# A nanobody against PqqA binding protein

A serine near the start of a helix, with a nonpolar patch beside it, is the landmark of this site on PqqA binding protein from Pseudomonadota. Every structure and binding effect described here is computed rather than measured.

Target: MNSINDCQGELIPSIARHFRFQWEEAQQAYVLLYPEGMVKLNGSAGEILSCCNGSSTVDEIIDTLEKRYPEAGGLSGDIKEFLGVAHGKQWLQFD

Starting nanobody: QVQLQESGGGLVQAGGSLRLSCAASGTDFKFSDMGWYRQAPGKQREWVAGIDFQGSTEYADFVKGRFTISRDNAKNTVFLQMNSLKPEDTAVYYCNRDRDDDNYAPLPWGKGTQVTVSS

Co-folded model of the target and the binder:
């Protein structure tokens, strides 16, 4: 069950150990590197993953991004949707 | 629930202009990359233009600098300015998430807005 409906606000996401999250100058995008290749991330995905540091809860990540984009009042759904998709793709681990 | 509503289409002479609008409800699309698509009768839906959440744009080759995608996050709206319209631009135009990157779940399609360009 890797849907957004399973993404609890108290969970703490981090990049799964087989991926390396970084900015890739040649791609002008954030990427996830793994031994067999690379995932190019769209800009909002990169922003969310930059907050997945293994210390912040989902709720804290939402708060951080809503403050960074202060017209936000509806980012919670978008962020949880992304985290659910990313979990299903095994990009993230949750504690 | 996310809903997309396209508007602004109509009948226009070749060489004319139209401005399409896409209103989103049920989501704050400040973090959504959005795109415009079109479908002519008997053809598959094709991508026209995209805009990322920070405003960076890209375009299909067939628009050749004639179309401009933009967004107004305060109004939760995406626009397509269409200039120098040709009869081959006749289609139903749709908005949705930008073309596939698999980073987000798909959105349901709206009903679209008809653009008809007479010669």
């Amino acid at each position: 069950m890797n849907s957004i409906n399973d993404c609890q606000g108290e969970l703490i996401p981090s990049i799964a150990r087989h991926f390396r999250f970084q900015w890739e100058e040649a791609q002008q995008a954030y990427v996830l590197l793994y031994p067999e290749g690379m995932v190019k991330l769209n800009g909002s995905a990169g922003e969310i993953l930059s907050c997945c540091n293994g210390s912040s809860t989902v709720d804290e990540i939402i708060d951080t991004l809503e403050k960074r984009y202060p017209e936000a009042g509806g980012l919670s759904g978008d962020i949880k949707e992304f985290l659910g998709v990313a979990h299903g793709k095994q990009w993230l681990q949750f504690d | 629930q996310v809903q997309l509503q396209e508007s602004g289409g109509g009948l226009v002479q070749a060489g004319g202009s139209l401005r399409l609008s896409c209103a989103a409800s049920g989501t704050d699309f400040k973090f959504s990359d959005m795109g415009w698509y079109r479908q002519a009768p008997g053809k598959q839906r094709e991508w026209v233009a995209g805009i990322d959440f920070q405003g960076s744009t890209e375009y299909a080759d067939f628009v050749k600098g004639r179309f401009t995608i933009s967004r107004d996050n305060a109004k939760n709206t995406v626009f397509l300015q269409m200039n120098s319209l040709k009869p081959e631009d006749t289609a139903v135009y749709y908005c949705n998430r930008d073309r596939d990157d698999d980073n987000y779940a798909p959105l349901p399609w709206g009903k679209g807005t008809q653009v008809t360009v007479s010669s």

Numbering is sequential along each chain, without antibody conventions. The serine is the target's Ser44, initially hydrogen-bonded to the binder's Phe31 backbone and Tyr104. Each trial alters the incumbent, the best binder so far.

## Phe31Glu

In a word, the prediction for Phe31Glu is worse. The CDR1 phenylalanine lies against the target's Ile48, Tyr69, Leu75 and Ile79. Glutamate yields no reliable pose, plausibly because it brings charge into this nonpolar patch.

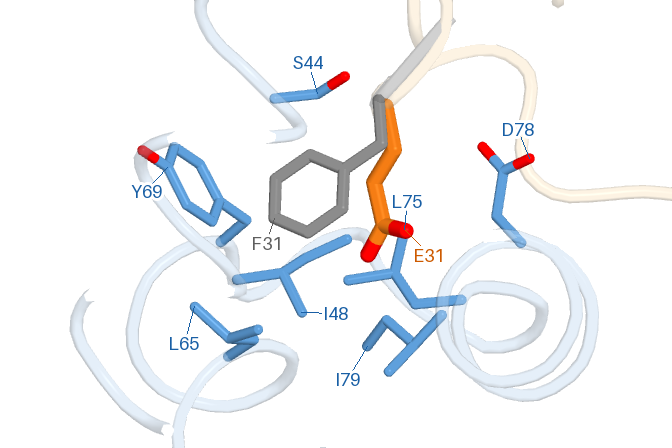
Phe31Glu near target Ser44, Ile48 and Leu75, with the old side chain gray, the new orange and the target blue. The close-ups each come from a single predicted structure, whose polar contacts are dashed; the discussion ignores those that don't recur across predictions.

## Asp102Gly + Asn103Gly + Tyr104Leu

Predicted affinity after these CDR3 substitutions: reduced. The incumbent's Asn103 hydrogen-bonds to the target's Asn42 backbone, while Tyr104 engages target Ser44 and Phe82. The replacements lack polar side chains and may loosen the loop; placement becomes uncertain.

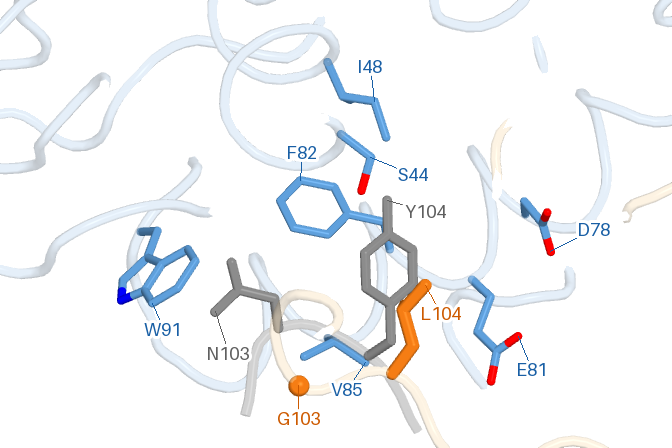
Tyr104Leu and Asn103Gly near target Ser44, Phe82 and Trp91.

## Thr27Asn + Asp33Leu + Phe53Asn

The computed effect on binding is detrimental. The binder's Asp33 rests on target Asn42, and Phe53 in CDR2 covers target Gly43, Ser44, Glu47 and Tyr69. No dependable pose emerges; losing that cover is one possible cause.

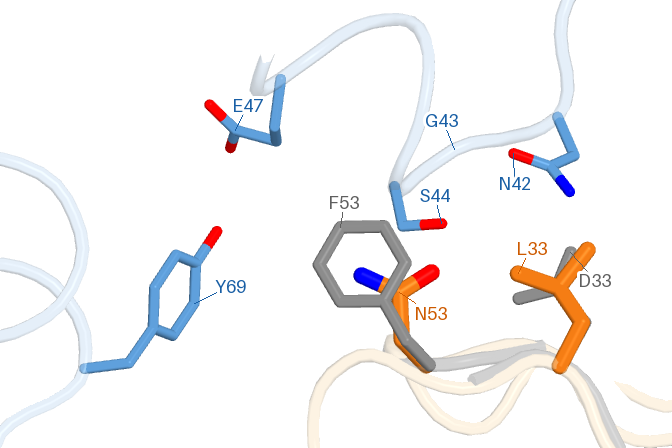
Phe53Asn and Asp33Leu near target Asn42, Ser44 and Tyr69.

## Asp28Tyr + Gln54Glu + Tyr104Pro

With these substitutions, the binder is predicted to bind less tightly. Its Asp28 and Gln54 only graze the target, so the unsettled pose may owe more to proline, which cannot reproduce tyrosine's hydrogen bond or reach.

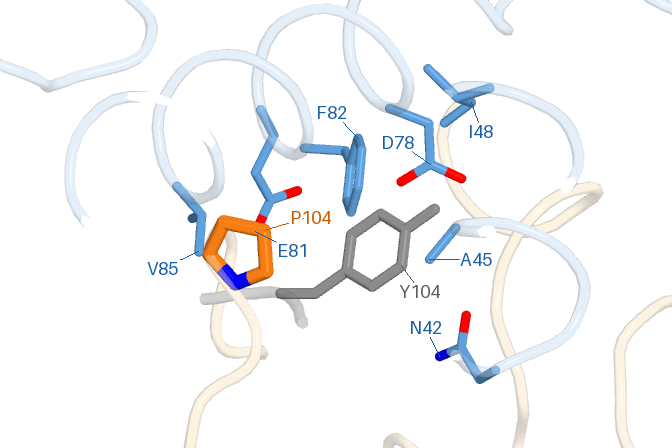
Tyr104Pro near target Ile48, Asp78 and Phe82.

## Asp28Met + Asp33Gln + Arg97Tyr

The modelled outcome, in a word, is worse. Tyrosine cannot form the salt bridge that joins CDR3's Arg97 to target Glu81. No convincing complex results, though any of the substitutions could be responsible.

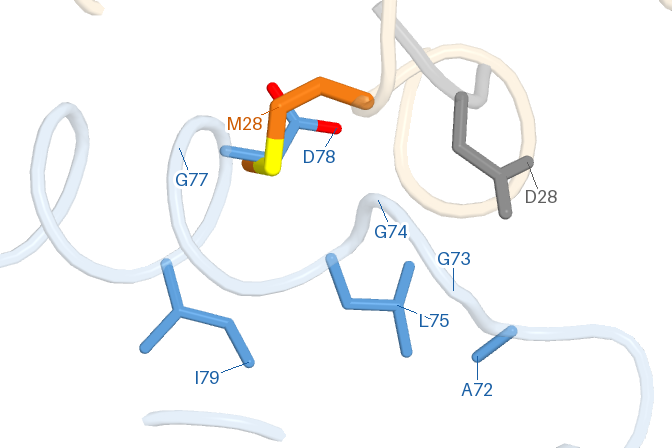
Asp28Met near target Gly74, Leu75 and Asp78.

## Asp28Tyr + Asp102Pro + Leu107Ile

Expected affinity after this combination: about unchanged. The binder's Tyr28 lies against target Asp78 and Glu81, and its Lys30 backbone gains a hydrogen bond to Asp78. Pro102 brushes target Lys40 instead of Lys89, and position 107 still has no persistent contact. The added contacts bring no clear advantage, and the starting design stays.

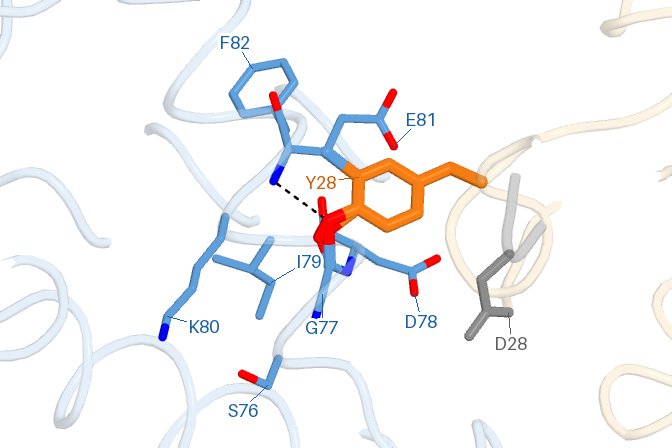
Asp28Tyr near target Asp78 and Glu81.

## Ser32Asp

The predicted effect of Ser32Asp is unfavorable. This CDR1 serine has no lasting target contact, yet aspartate leaves the pose undetermined. Repulsion from target Asp78 is conceivable, but the contacts offer no explanation.

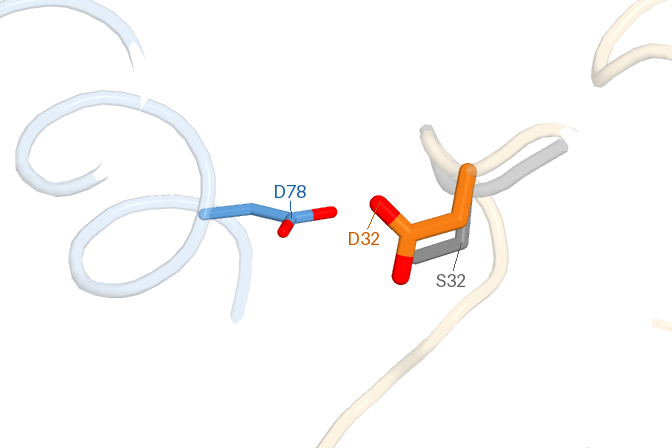
Ser32Asp near target Asp78.

## Phe53Leu

With Phe53Leu, the binder appears in the model to bind less tightly. Leucine is still hydrophobic but finds no secure pose, suggesting that the target surface around Gly43, Ser44 and Tyr69 prefers a broad, flat ring.

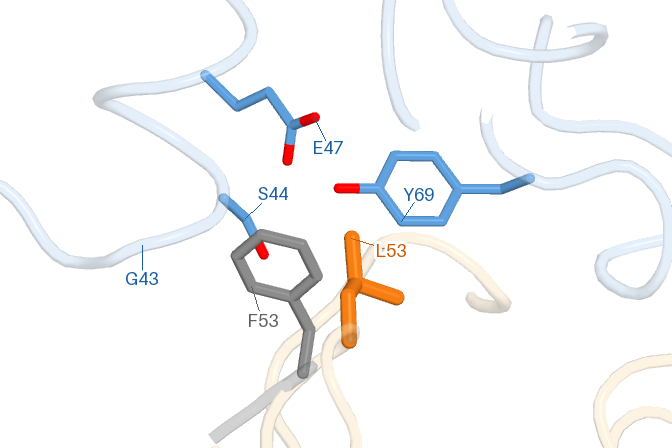
Phe53Leu near target Gly43, Ser44, Glu47 and Tyr69.

## Asp28Trp + Tyr104Trp

One word sums up the prediction: better. The binder's Trp104 keeps tyrosine's contacts with target Ser44 and Phe82, adds a hydrogen bond to Asn42, and reaches Ile48 and Asp78. The larger ring seems to suit this partly polar surface. Trp28 rests on target Asp78 and bonds to it through the backbone. Both tryptophans enter the incumbent, their separate contributions unresolved.

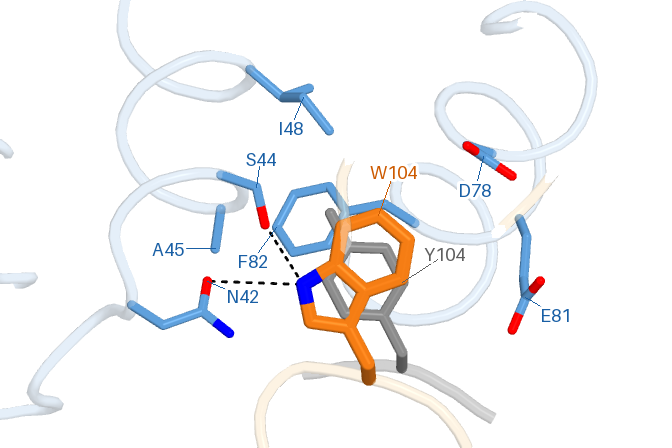
Tyr104Trp near target Asn42, Ser44, Ile48 and Phe82.

## Lys30Tyr + Phe53Arg + Gln54Gly

Computed affinity after these substitutions: greatly reduced. The incumbent's Lys30 touches target Glu71, and Phe53 still covers target Gly43, Ser44 and Tyr69. The variant has no trustworthy pose, consistent with a need for that ring, although its loss is not isolated here.

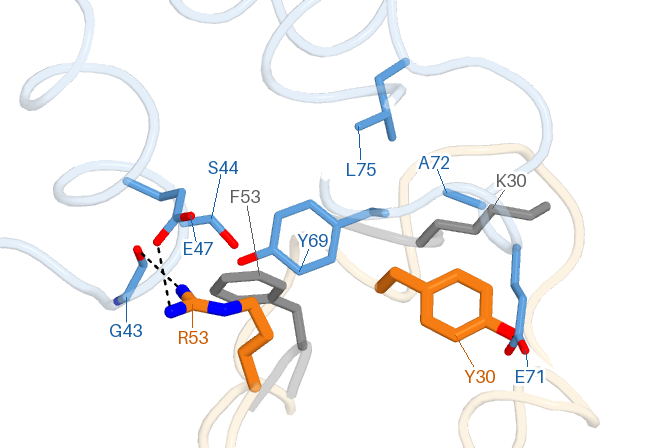
Lys30Tyr and Phe53Arg near target Ser44, Tyr69 and Glu71.

## Gln54Arg

The modelled effect of Gln54Arg is detrimental. Where this CDR2 glutamine skims target Tyr69, arginine forms a salt bridge with target Glu47. However, the binder's Phe31 backbone loses its hydrogen bond to Ser44. A peripheral charge pair apparently does not repay a disturbed center.

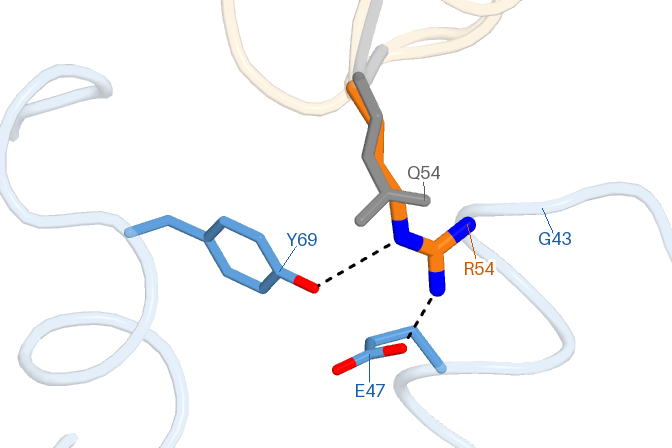
Gln54Arg near target Glu47 and Tyr69.

## Phe53Leu with Trp28 and Trp104

With Phe53Leu in this background, the binder is expected to bind far less tightly. Leucine again cannot be placed reliably, so the tryptophans seem unable to make up for the ring against target Gly43, Ser44 and Tyr69.

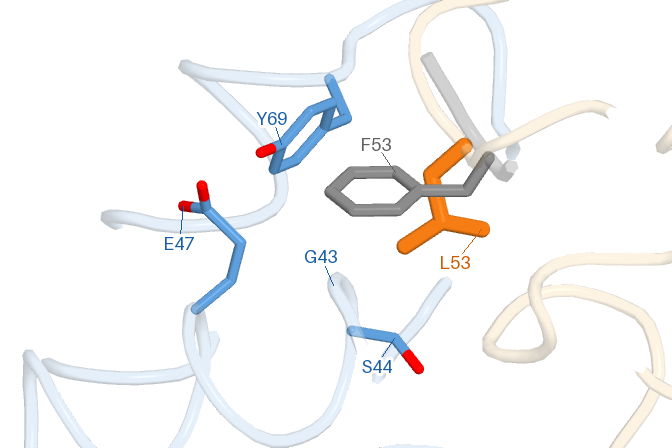
Phe53Leu beside target Gly43, Ser44 and Tyr69.

## Phe31Arg

The prediction for Phe31Arg is, in brief, much worse. Phenylalanine here contacts the target's Ile48, Leu65, Tyr69 and Leu75; arginine gives no credible pose. Together with the glutamate result, this suggests the patch resists charge of either sign.

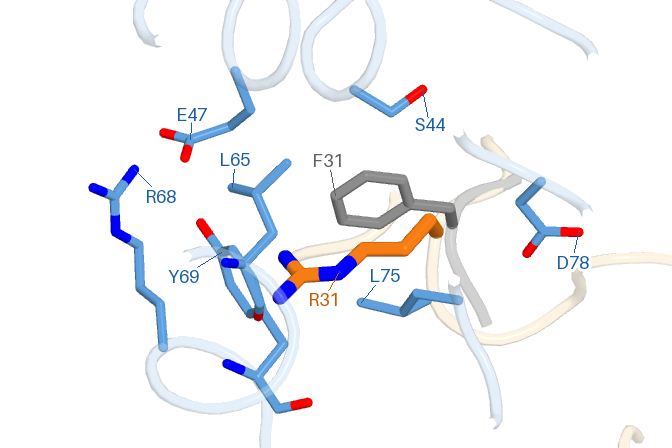
Phe31Arg near target Leu65, Tyr69 and Leu75.

## Trp28Asp

Predicted affinity after Trp28Asp: greatly improved. The reversion gives up tryptophan's contacts with target Asp78 and sets a like charge beside it, so local contacts do not explain the gain. The binder's Arg97 does recover its salt bridge to Glu81, which the bulky ring may have hindered. This new incumbent differs from the start only by Tyr104Trp, isolating that substitution as beneficial.

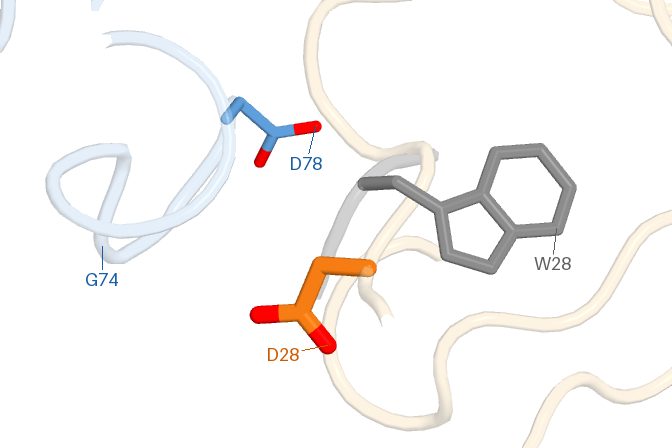
Trp28Asp near target Gly74 and Asp78.

## Asp28Ser + Lys30Asn + Phe31Met

The computed effect of these CDR1 substitutions is favorable. The binder's Ser28 replaces the like-charge encounter with a hydrogen bond to target Asp78. Asn30 keeps the backbone bond to Asp78 and adds bonds to the target backbone at Ala72 and Gly74, while the binder's framework Asn73 also bonds to Ala72.

Met31 gives up target Leu65 and Tyr69 but retains Ile48, Leu75 and Ile79, and its backbone now bonds to Asp78 as well as Ser44. Flexible and nonpolar, it seems compatible with the patch. All three pass into the incumbent, with the credit undivided.

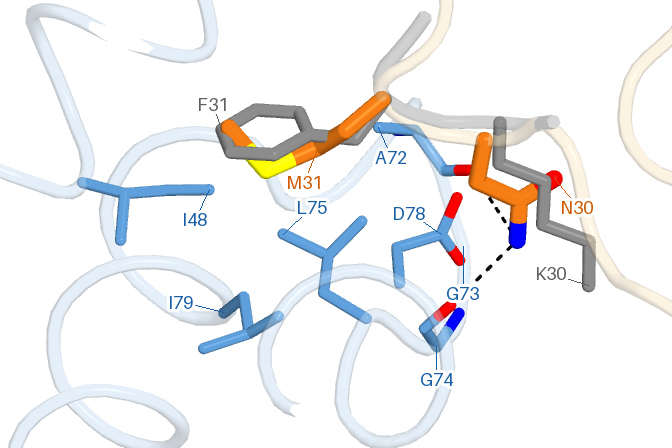
Phe31Met and Lys30Asn near target Ile48, Ala72, Gly74 and Asp78.

## Asp101Asn

With Asp101Asn, the binder is predicted to hold the target less tightly. The amide preserves the hydrogen bond to target Asn42, but the binder's neighboring Asp102 loses its backbone bond to target Lys89. The carboxylate may help position CDR3.

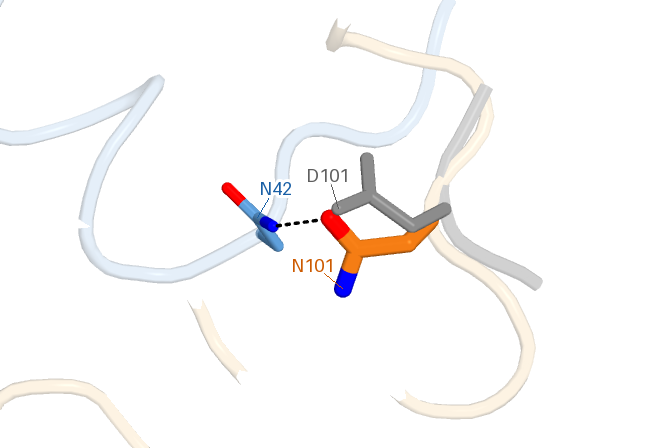
Asp101Asn near target Asn42.

## Phe29Glu + Asp101His

Put briefly, the modelled outcome is much worse. The incumbent's Phe29 hardly meets target Asp78, and Asp101 bonds to target Asn42. No stable placement is found. Glutamate may repel Asp78 or unsettle CDR1, and histidine may disrupt CDR3.

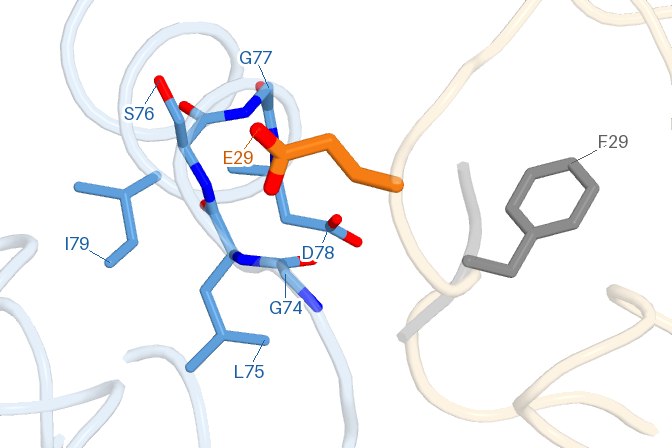
Phe29Glu near target Leu75 and Asp78.

## What the target wants

The best design carries Asp28Ser + Lys30Asn + Phe31Met + Tyr104Trp. It is predicted to bind far better than the start, through a confidently modelled interface.

Final nanobody: QVQLQESGGGLVQAGGSLRLSCAASGTSFNMSDMGWYRQAPGKQREWVAGIDFQGSTEYADFVKGRFTISRDNAKNTVFLQMNSLKPEDTAVYYCNRDRDDDNWAPLPWGKGTQVTVSS

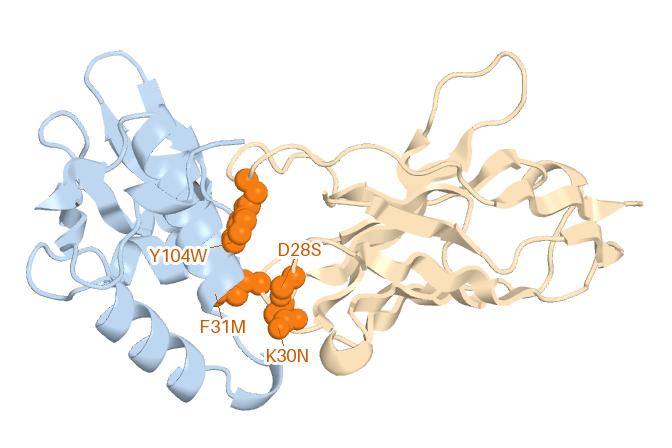
The final complex, with the target pale blue, the binder pale orange and side chains that differ from the start as orange spheres.

The predictions favor hydrophobic groups on the binder around target Ser44: methionine or phenylalanine at 31 for the Ile48 and Leu75 patch, phenylalanine at 53 against Gly43 and Tyr69, and tryptophan at 104 against Ile48 and Phe82.

Around this core they favor small, neutral hydrogen-bonding side chains at 28 and 30, facing target Asp78 and the Ala72 to Gly74 backbone, though that evidence comes from one combined trial. The favored CDR3 keeps Arg97 for target Glu81, and Asp101 and Asn103 for target Asn42.

They disfavor charge at binder position 31, tryptophan at 28, aspartate at 32, leucine at 53, asparagine at 101, and new peripheral contacts that cost a hydrogen bond to target Ser44.